The target was a bacterial RES domain-containing protein. The site was a surface of helices and loops, with exposed hydrophobic side chains flanked by acidic ones.

Target sequence: MELTPPIQEINYTRTHRLIPSRFPPVGILNEVASPEDLTDIFELESWTNDRISEELGIIERIPPSEWVLGNPNATIIMAAFCHPRPGGSRFNDESVGAWYAALSLKTAHAEVLYHRQRELAEVGVLNTSFVMRDYVAEFKTNFHSLLARDSKFENYYDPISYRASQELGTRLRNMGSNGIVYRSVRDPKGKCVVCFRPRQVLNVRQGSHFEYKLSDTYPPSIHKLNSNAVS

Starting binder, an 85-residue minibinder: HDPEDIKLFDEIMELNREALEDYKKKNPAVTQEQVEELMQLLEDNRDTEIQKIALLKEAGFSQERTIHLMVLRALLIFEFRYPKY

Co-folded model of the target and the binder:
């Protein structure tokens, strides 16, 4: 019998998602598109079956009632769902993405450091710097919870393999779950969320920028950049 | 193809280029090569793009709305083909 975690009401007013700052904070979905525009475009695409239509197919996997359009952060919210990473993430495969956030900056930094250090080690880069932009968001809804220390949840916290956690995340999303609250693998006392519904990512606002410096001889360093330098 | 639809496709392609060049100005990671690649993709699919224009007209969309949707569509295809996030 497949495990379904308990539901927990959450009300988090400050969560942190760090995105590489080289990516612009605005895009087509928050500047020019309306719900009516996208509805008409996707109806048009349904009238034909051509190779170009496949490029738009991922946004169609998100029900139109769940789209976030026309607000200042629409593009950054929708990008999390439309541009899953290769191989997916802990609770989603490559088919549809999700919004991941930590309940503290400390936890968010630990998650970024882990993933970035692994990526750079794989290509042999040992010394580098990069800048991340913080997006602060709120969640006020019911999530499934993995917070309990239950041995049945151990496979969802596997530090290497996402196979079991991706299976859980896909099943819960398909059952209508809004998301999962869980403990951070990379910062064991921290908490994280994954949100499966774009409209449940509330009150998104841009936070600070952080410069990361990675070295093969010194511990990683992170420092907050001057807020006047943000665009 | 209806000659009016062909003419409108040519107009839309000019507007697509203008919109993509403006998008590039706002997005430093976007390259001219990427813009040219999308423009070529749309031209390679000319017959289907003209068919879409005809289908919008048959569904009762005005020419102004048709132009708007086709240009916005090109921008959306570009954004999803060359993700920046």
């Amino acid at each position: 019998m497949e495990l379904t975690p308990p539901i927990q009401e959450i009300n988090y007013t400050r969560t942190h998602r760090l995105i590489p700052s080289r990516f612009p904070p605005v895009g087509i979905l928050n500047e020019v598109a309306s719900p009516e525009d996208l509805t008409d475009i996707f109806e048009l695409e349904s009238w034909t079956n051509d190779r170009i239509s496949e490029e738009l197919g991922i946004i169609e996997r998100i029900p139109p009632s769940e789209w976030v359009l026309g607000n200042p952060n629409a593009t950054i919210i929708m990008a999390a769902f439309c541009h899953p990473r290769p191989g997916g993430s802990r609770f989603n495969d490559e088919s549809v993405g999700a919004w991941y956030a930590a309940l503290s900056l400390k936890t968010a930094h630990a998650e970024v450091l882990y993933h970035r250090q692994r990526e750079l080690a794989e290509v042999g880069v040992l010394n580098t710097s990069f800048v991340m932009r913080d997006y602060v968001a709120e969640f006020k809804t019911n999530f499934h919870s993995l917070l309990a220390r239950d041995s049945k949840f151990e496979n969802y916290y596997d530090p290497i393999s996402y196979r079991a956690s991706q299976e859980l995340g896909t099943r819960l999303r398909n059952m209508g779950s809004n998301g999962i609250v869980y403990r951070s693998v990379r910062d064991p006392k921290g908490k994280c969320v994954v949100c499966f519904r774009p409209r449940q990512v509330l009150n998104v606002r841009q936070g600070s920028h952080f410069e990361y410096k990675l070295s093969d001889t010194y511990p990683p360093s992170i420092h907050k950049l001057n807020s006047n330098a943000v665009s | 193809h209806d000659p009016e639809d062909i003419k409108l496709f040519d107009e839309i392609m000019e507007l697509n280029r203008e919109a993509l060049e403006d998008y590039k100005k706002k997005n430093p990671a976007v390259t001219q090569e990427q813009v040219e690649e999308l423009m070529q993709l749309l031209e390679d699919n000319r017959d289907t793009e003209i068919q879409k224009i005809a289908l919008l007209k048959e569904a009762g969309f005005s020419q102004e709305r048709t132009i708007h949707l086709m240009v916005l569509r090109a921008l959306l295809i570009f954004e999803f083909r060359y993700p920046k996030y």

All structures and effects described here came from a structural model, so they are plausible predictions that no experiment has checked.

At the start, the binder's second helix lay against target L44, W47 and I52. Its third helix ran from target D37 and D40, past I41 and I28, to H83. A script chose the mutations, all in the binder, and each step was compared with the current lead.

The first step, E49L with E79L, was predicted to bind worse. Binder E49 had only grazed target I52, whereas E79 had rested against target I28 and hydrogen-bonded to its backbone, which a leucine side chain cannot do. The variant could not be placed reliably, so its new contacts were unknown.

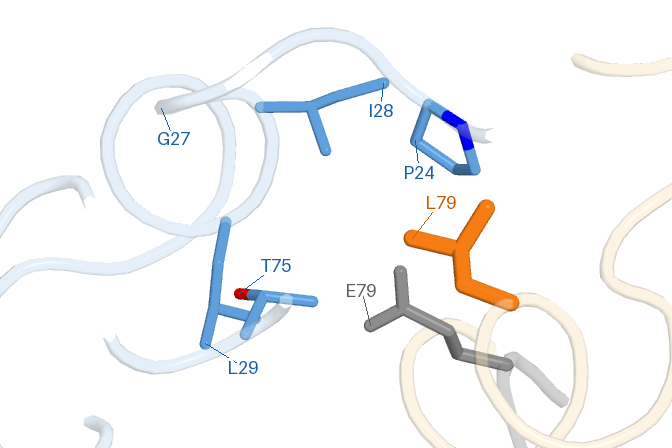
E79L near target G27, I28 and L29, with the old side chain in gray, the new one in orange and target residues in blue. These views use one predicted model apiece and draw its polar contacts as dashes; the text goes by what most predictions agree on, which may be fewer bonds.

H68Y with E79L was also expected to hurt. It gave up the same backbone bond and replaced the histidine that had hydrogen-bonded to target D37. The binding position was again uncertain. E79L was a shared suspect, though neither step isolated it.

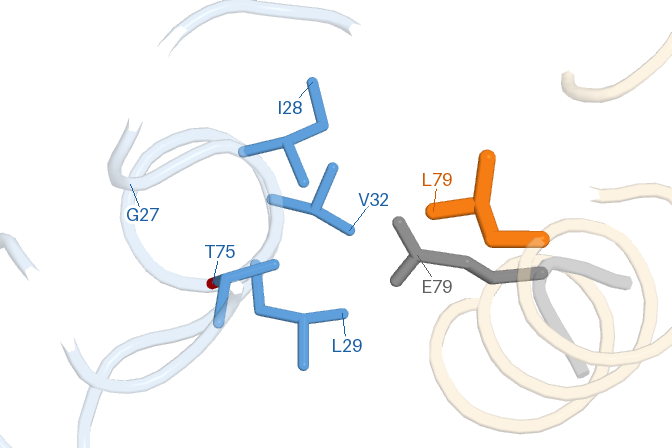
E79L beside target G27, I28, L29 and T75.

With K52E and F80G, predicted binding was greatly reduced. Binder K52 had formed salt bridges with target E45 and D50, which would probably repel a glutamate. F80 had lain against target L56, I59, C82 and H83, a surface that glycine has no side chain to cover. No dependable placement emerged, and either loss could have been responsible.

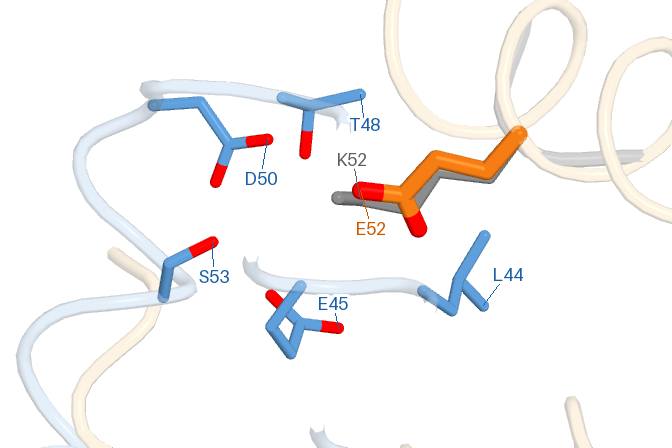
K52E near target E45, T48 and D50, with the variant laid onto the earlier design's pose.

A29G with P83F was predicted to stabilize the complex. Binder position 29, in a loop, had no lasting target contact before or after. At the end of the third helix, P83 had touched only target H83, while the phenylalanine also reached F23, P24, T75 and A79. Burying that largely nonpolar surface plausibly explained the gain, despite the loss of binder K52's salt bridge to target E45. Both mutations entered the current lead.

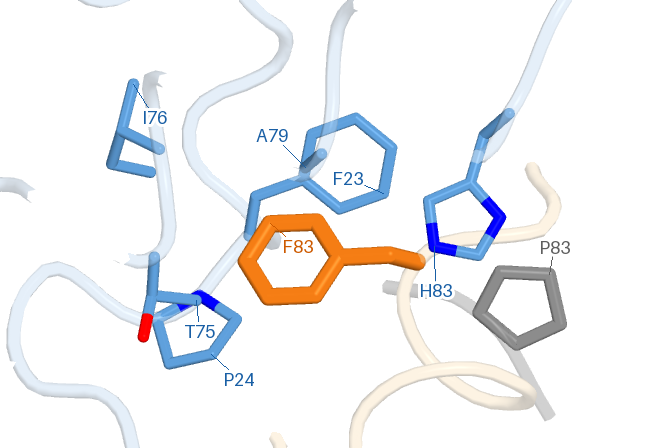
P83F among target F23, P24, T75, A79 and H83.

E79L with F80Y was predicted to be very harmful. Leucine again removed the hydrogen bond to the target I28 backbone. Tyrosine added a hydroxyl to a ring that had sat among target L29, E55, I59, C82 and H83, possibly without room or a partner for it. The model could not settle on a binding position, so both explanations remained tentative.

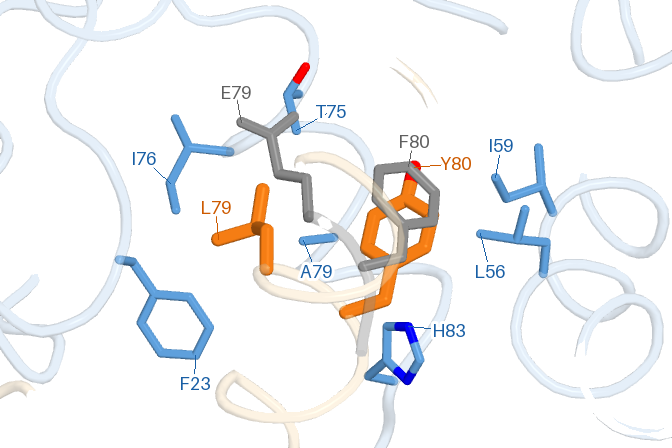
F80Y and E79L with target L56, I59, T75, A79 and H83.

Predicted binding was improved by Y23L with Y82N. In the first helix, binder position 23 moved its contact from target I28 to V26. Binder Y82 had only brushed target F23, but the asparagine nestled against S21 and F23 and hydrogen-bonded to the backbone of R22 and F23. A short amide seemed well suited to that exposed backbone. Binder N27, V30 and Q34 also gained contacts with target V26, F23 and R22, respectively. The pair was carried forward.

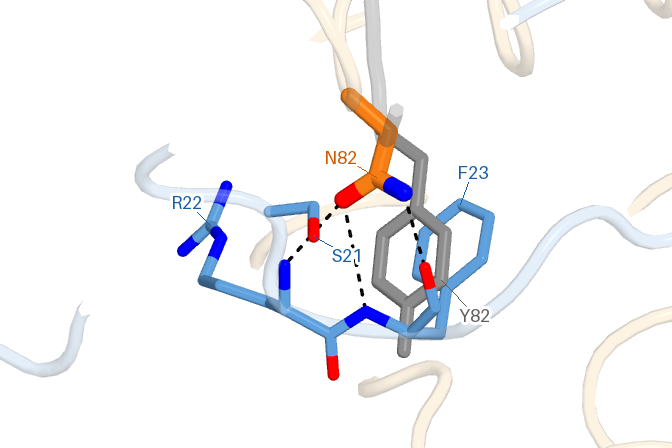
Y82N beside target S21, R22 and F23, with the old binder laid onto the new pose.

The step to E37A and F78I was expected to hurt. Binder E37 had formed a salt bridge with target R22, and F78 had leaned on target F23. Neither smaller replacement kept a stable contact, and binder V30 and Q34 also came away from that loop. Its hold on the loop apparently mattered to the binder.

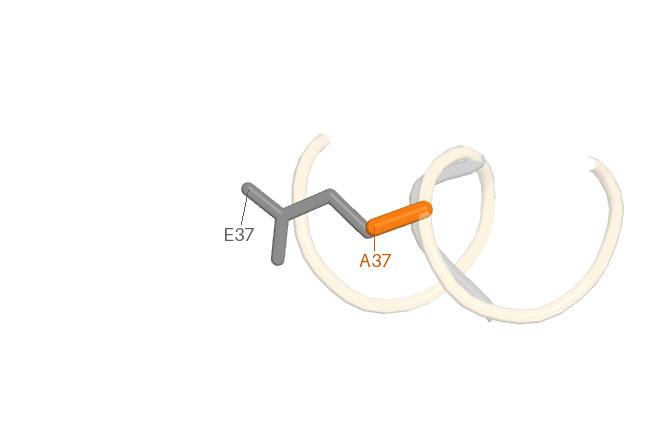
E37A, with the old binder laid onto the new pose and no target residue close enough to be drawn.

L75Y with N82T was predicted to bind worse. Binder position 75 touched target I28 as either leucine or tyrosine, so the ring found no new partner. Threonine at 82 still met target F23 but lost the backbone hydrogen bonds, suggesting that a shorter polar side chain could not stand in for the amide.

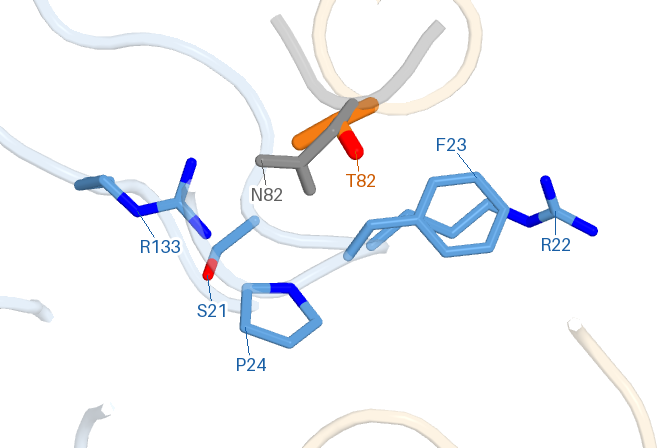
N82T next to target S21, R22, F23 and P24.

L41R with N82L was predicted to destabilize the complex. In the second helix, binder position 41 traded a hydrophobic contact with target I52 for a salt bridge to E55. Leucine at 82, close to asparagine in size but nonpolar, touched target P24 and made no backbone bonds. The new charge pair apparently did not make up for the losses.

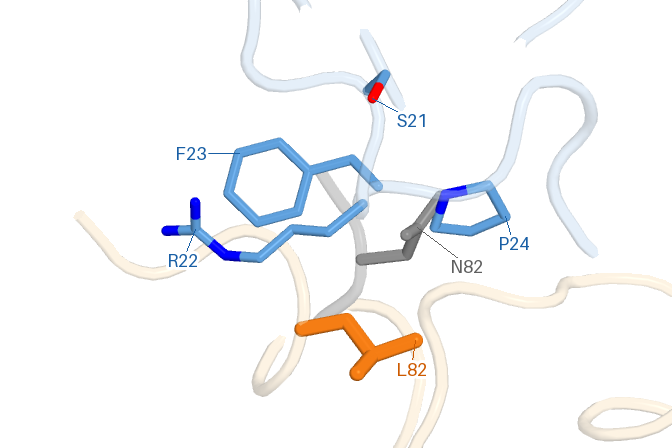
N82L alongside target S21, R22, F23 and P24.

For Q34M with N82F, predicted binding was reduced. Binder Q34 and N82 had both engaged the target loop around R22 and F23, and neither hydrophobic replacement stayed in contact. The salt bridge from binder E37 to target R22 vanished too. Despite its exposed phenylalanine, this loop seemed to need polar partners as well.

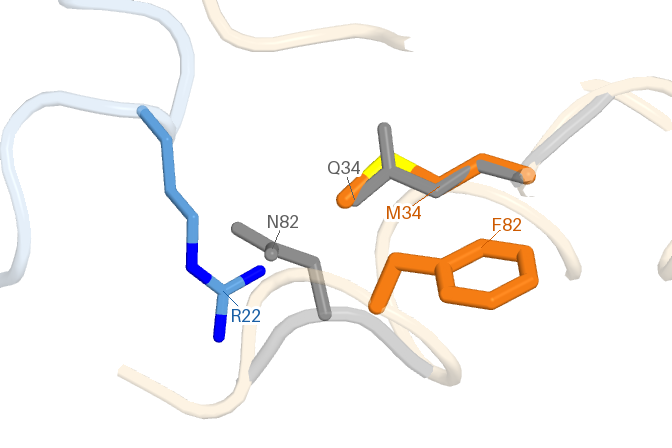
N82F and Q34M with target R22, the old binder laid onto the new pose.

L72W with R73V, in the middle of the third helix, was predicted to be harmful. Binder L72 had fitted against target V32, A33, D37 and I41, while the bulkier tryptophan lay against I28, L29, V32 and L38. Valine at 73 kept target I41 and reached L56, but forfeited the arginine's salt bridge to E45. Lost charge pairing or an awkward fit of the ring could have explained the result.

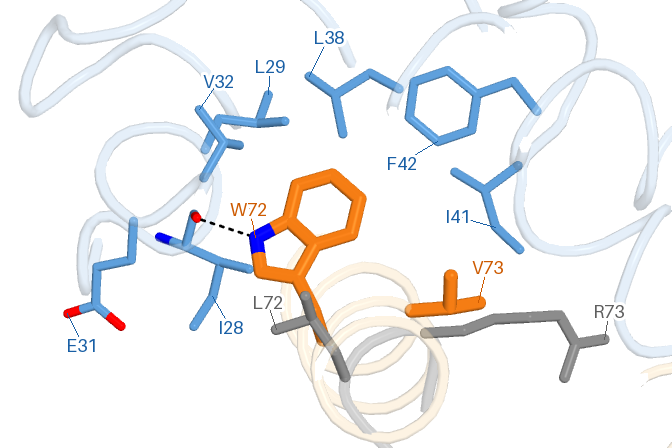
L72W and R73V near target I28, L29, V32, L38 and I41.

The variant carrying L55F and E79M was predicted to bind worse. Binder position 55 simply stayed against target W47. In the current lead, E79 had hydrogen-bonded to target T75 and to the backbone from V26 through L29, whereas methionine offered only nonpolar contact with P24 and L29. As with the leucine variants, losing a carboxylate able to accept backbone hydrogen bonds was a likely cause.

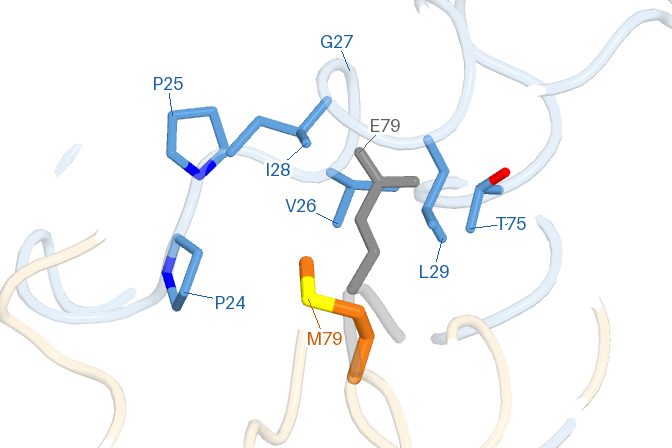
E79M against the target loop from P24 to L29, and T75.

P28R with F80L was expected to hurt. Neither residue at binder loop position 28 held on to the target. F80 had by then settled against target L56, T75, M78 and A79; leucine kept L56 and A79 and touched H83, but let go of T75 and M78. It probably filled the hollow less well. Binder contacts with target R22 and E55 were also lost.

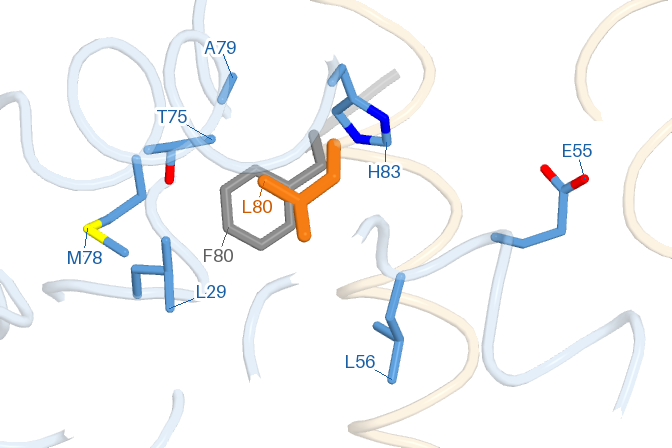
F80L among target L56, T75, M78, A79 and H83.

F80Y with N82Y was predicted to destabilize the complex. Tyrosine at binder position 80 retained only target L56, consistent with a hydroxyl fitting poorly in that hollow. Returning position 82 to tyrosine exchanged the backbone hydrogen bonds for a glancing contact with target F23.

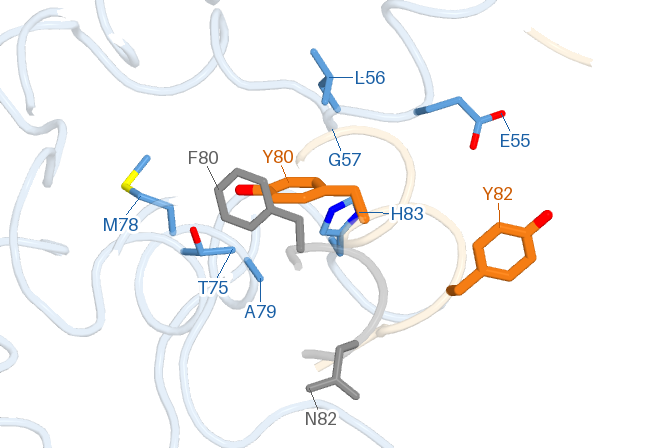
F80Y and N82Y with target L56, T75, M78, A79 and H83.

L55V with R81N was expected to help. Binder L55 had touched only target W47, while the compact valine met L44, W47 and T48, perhaps by letting the second helix sit closer. Binder F61 also reached W47. Position 81 exchanged a salt bridge with target E55 for a hydrogen bond to H83. Either change could have driven the gain, and both were kept.

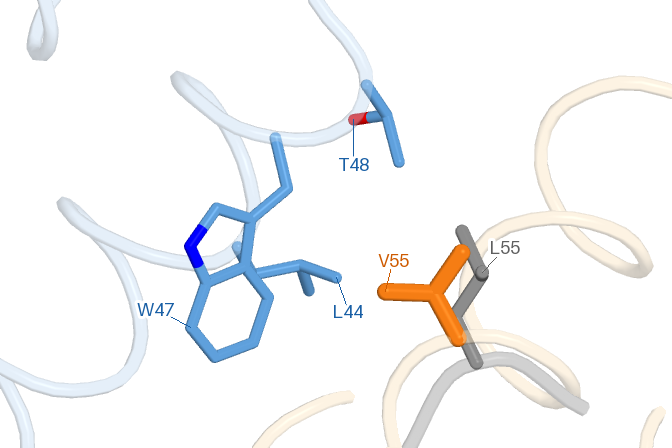
L55V beside target L44, W47 and T48.

This was the best design overall. It carried Y23L, A29G, L55V, R81N, Y82N and P83F, had a confidently modelled interface, and was predicted to bind far better than the start.

Final binder: HDPEDIKLFDEIMELNREALEDLKKKNPGVTQEQVEELMQLLEDNRDTEIQKIAVLKEAGFSQERTIHLMVLRALLIFEFNNFKY

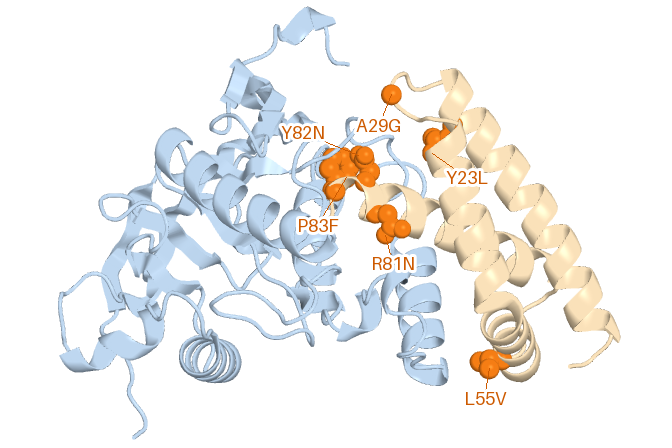
The whole final complex, with the target in pale blue, the binder in pale orange and side chains that differ from the start as orange spheres.

Although paired mutations left individual contributions uncertain, the predictions favored polar anchors on the target's exposed loop backbone: binder E79 at target V26 through L29, and N82 at R22 and F23. They favored phenylalanine at binder 80, against target M78 and A79, and at 83, against P24 and T75. Binder F78 covered target F23, aliphatic L72, L75 and L76 covered the stretch from I28 to I41, and compact V55 sat by W47. Basic binder residues K52 and R73 faced target E45, and R65 faced D37 and D40. The designs predicted to fare worse pointed to what to avoid: nonpolar residues at binder 79, anything tried other than asparagine at 82, smaller or hydroxyl-bearing side chains at 80, and loss of positive charge opposite the acidic patch around target E45.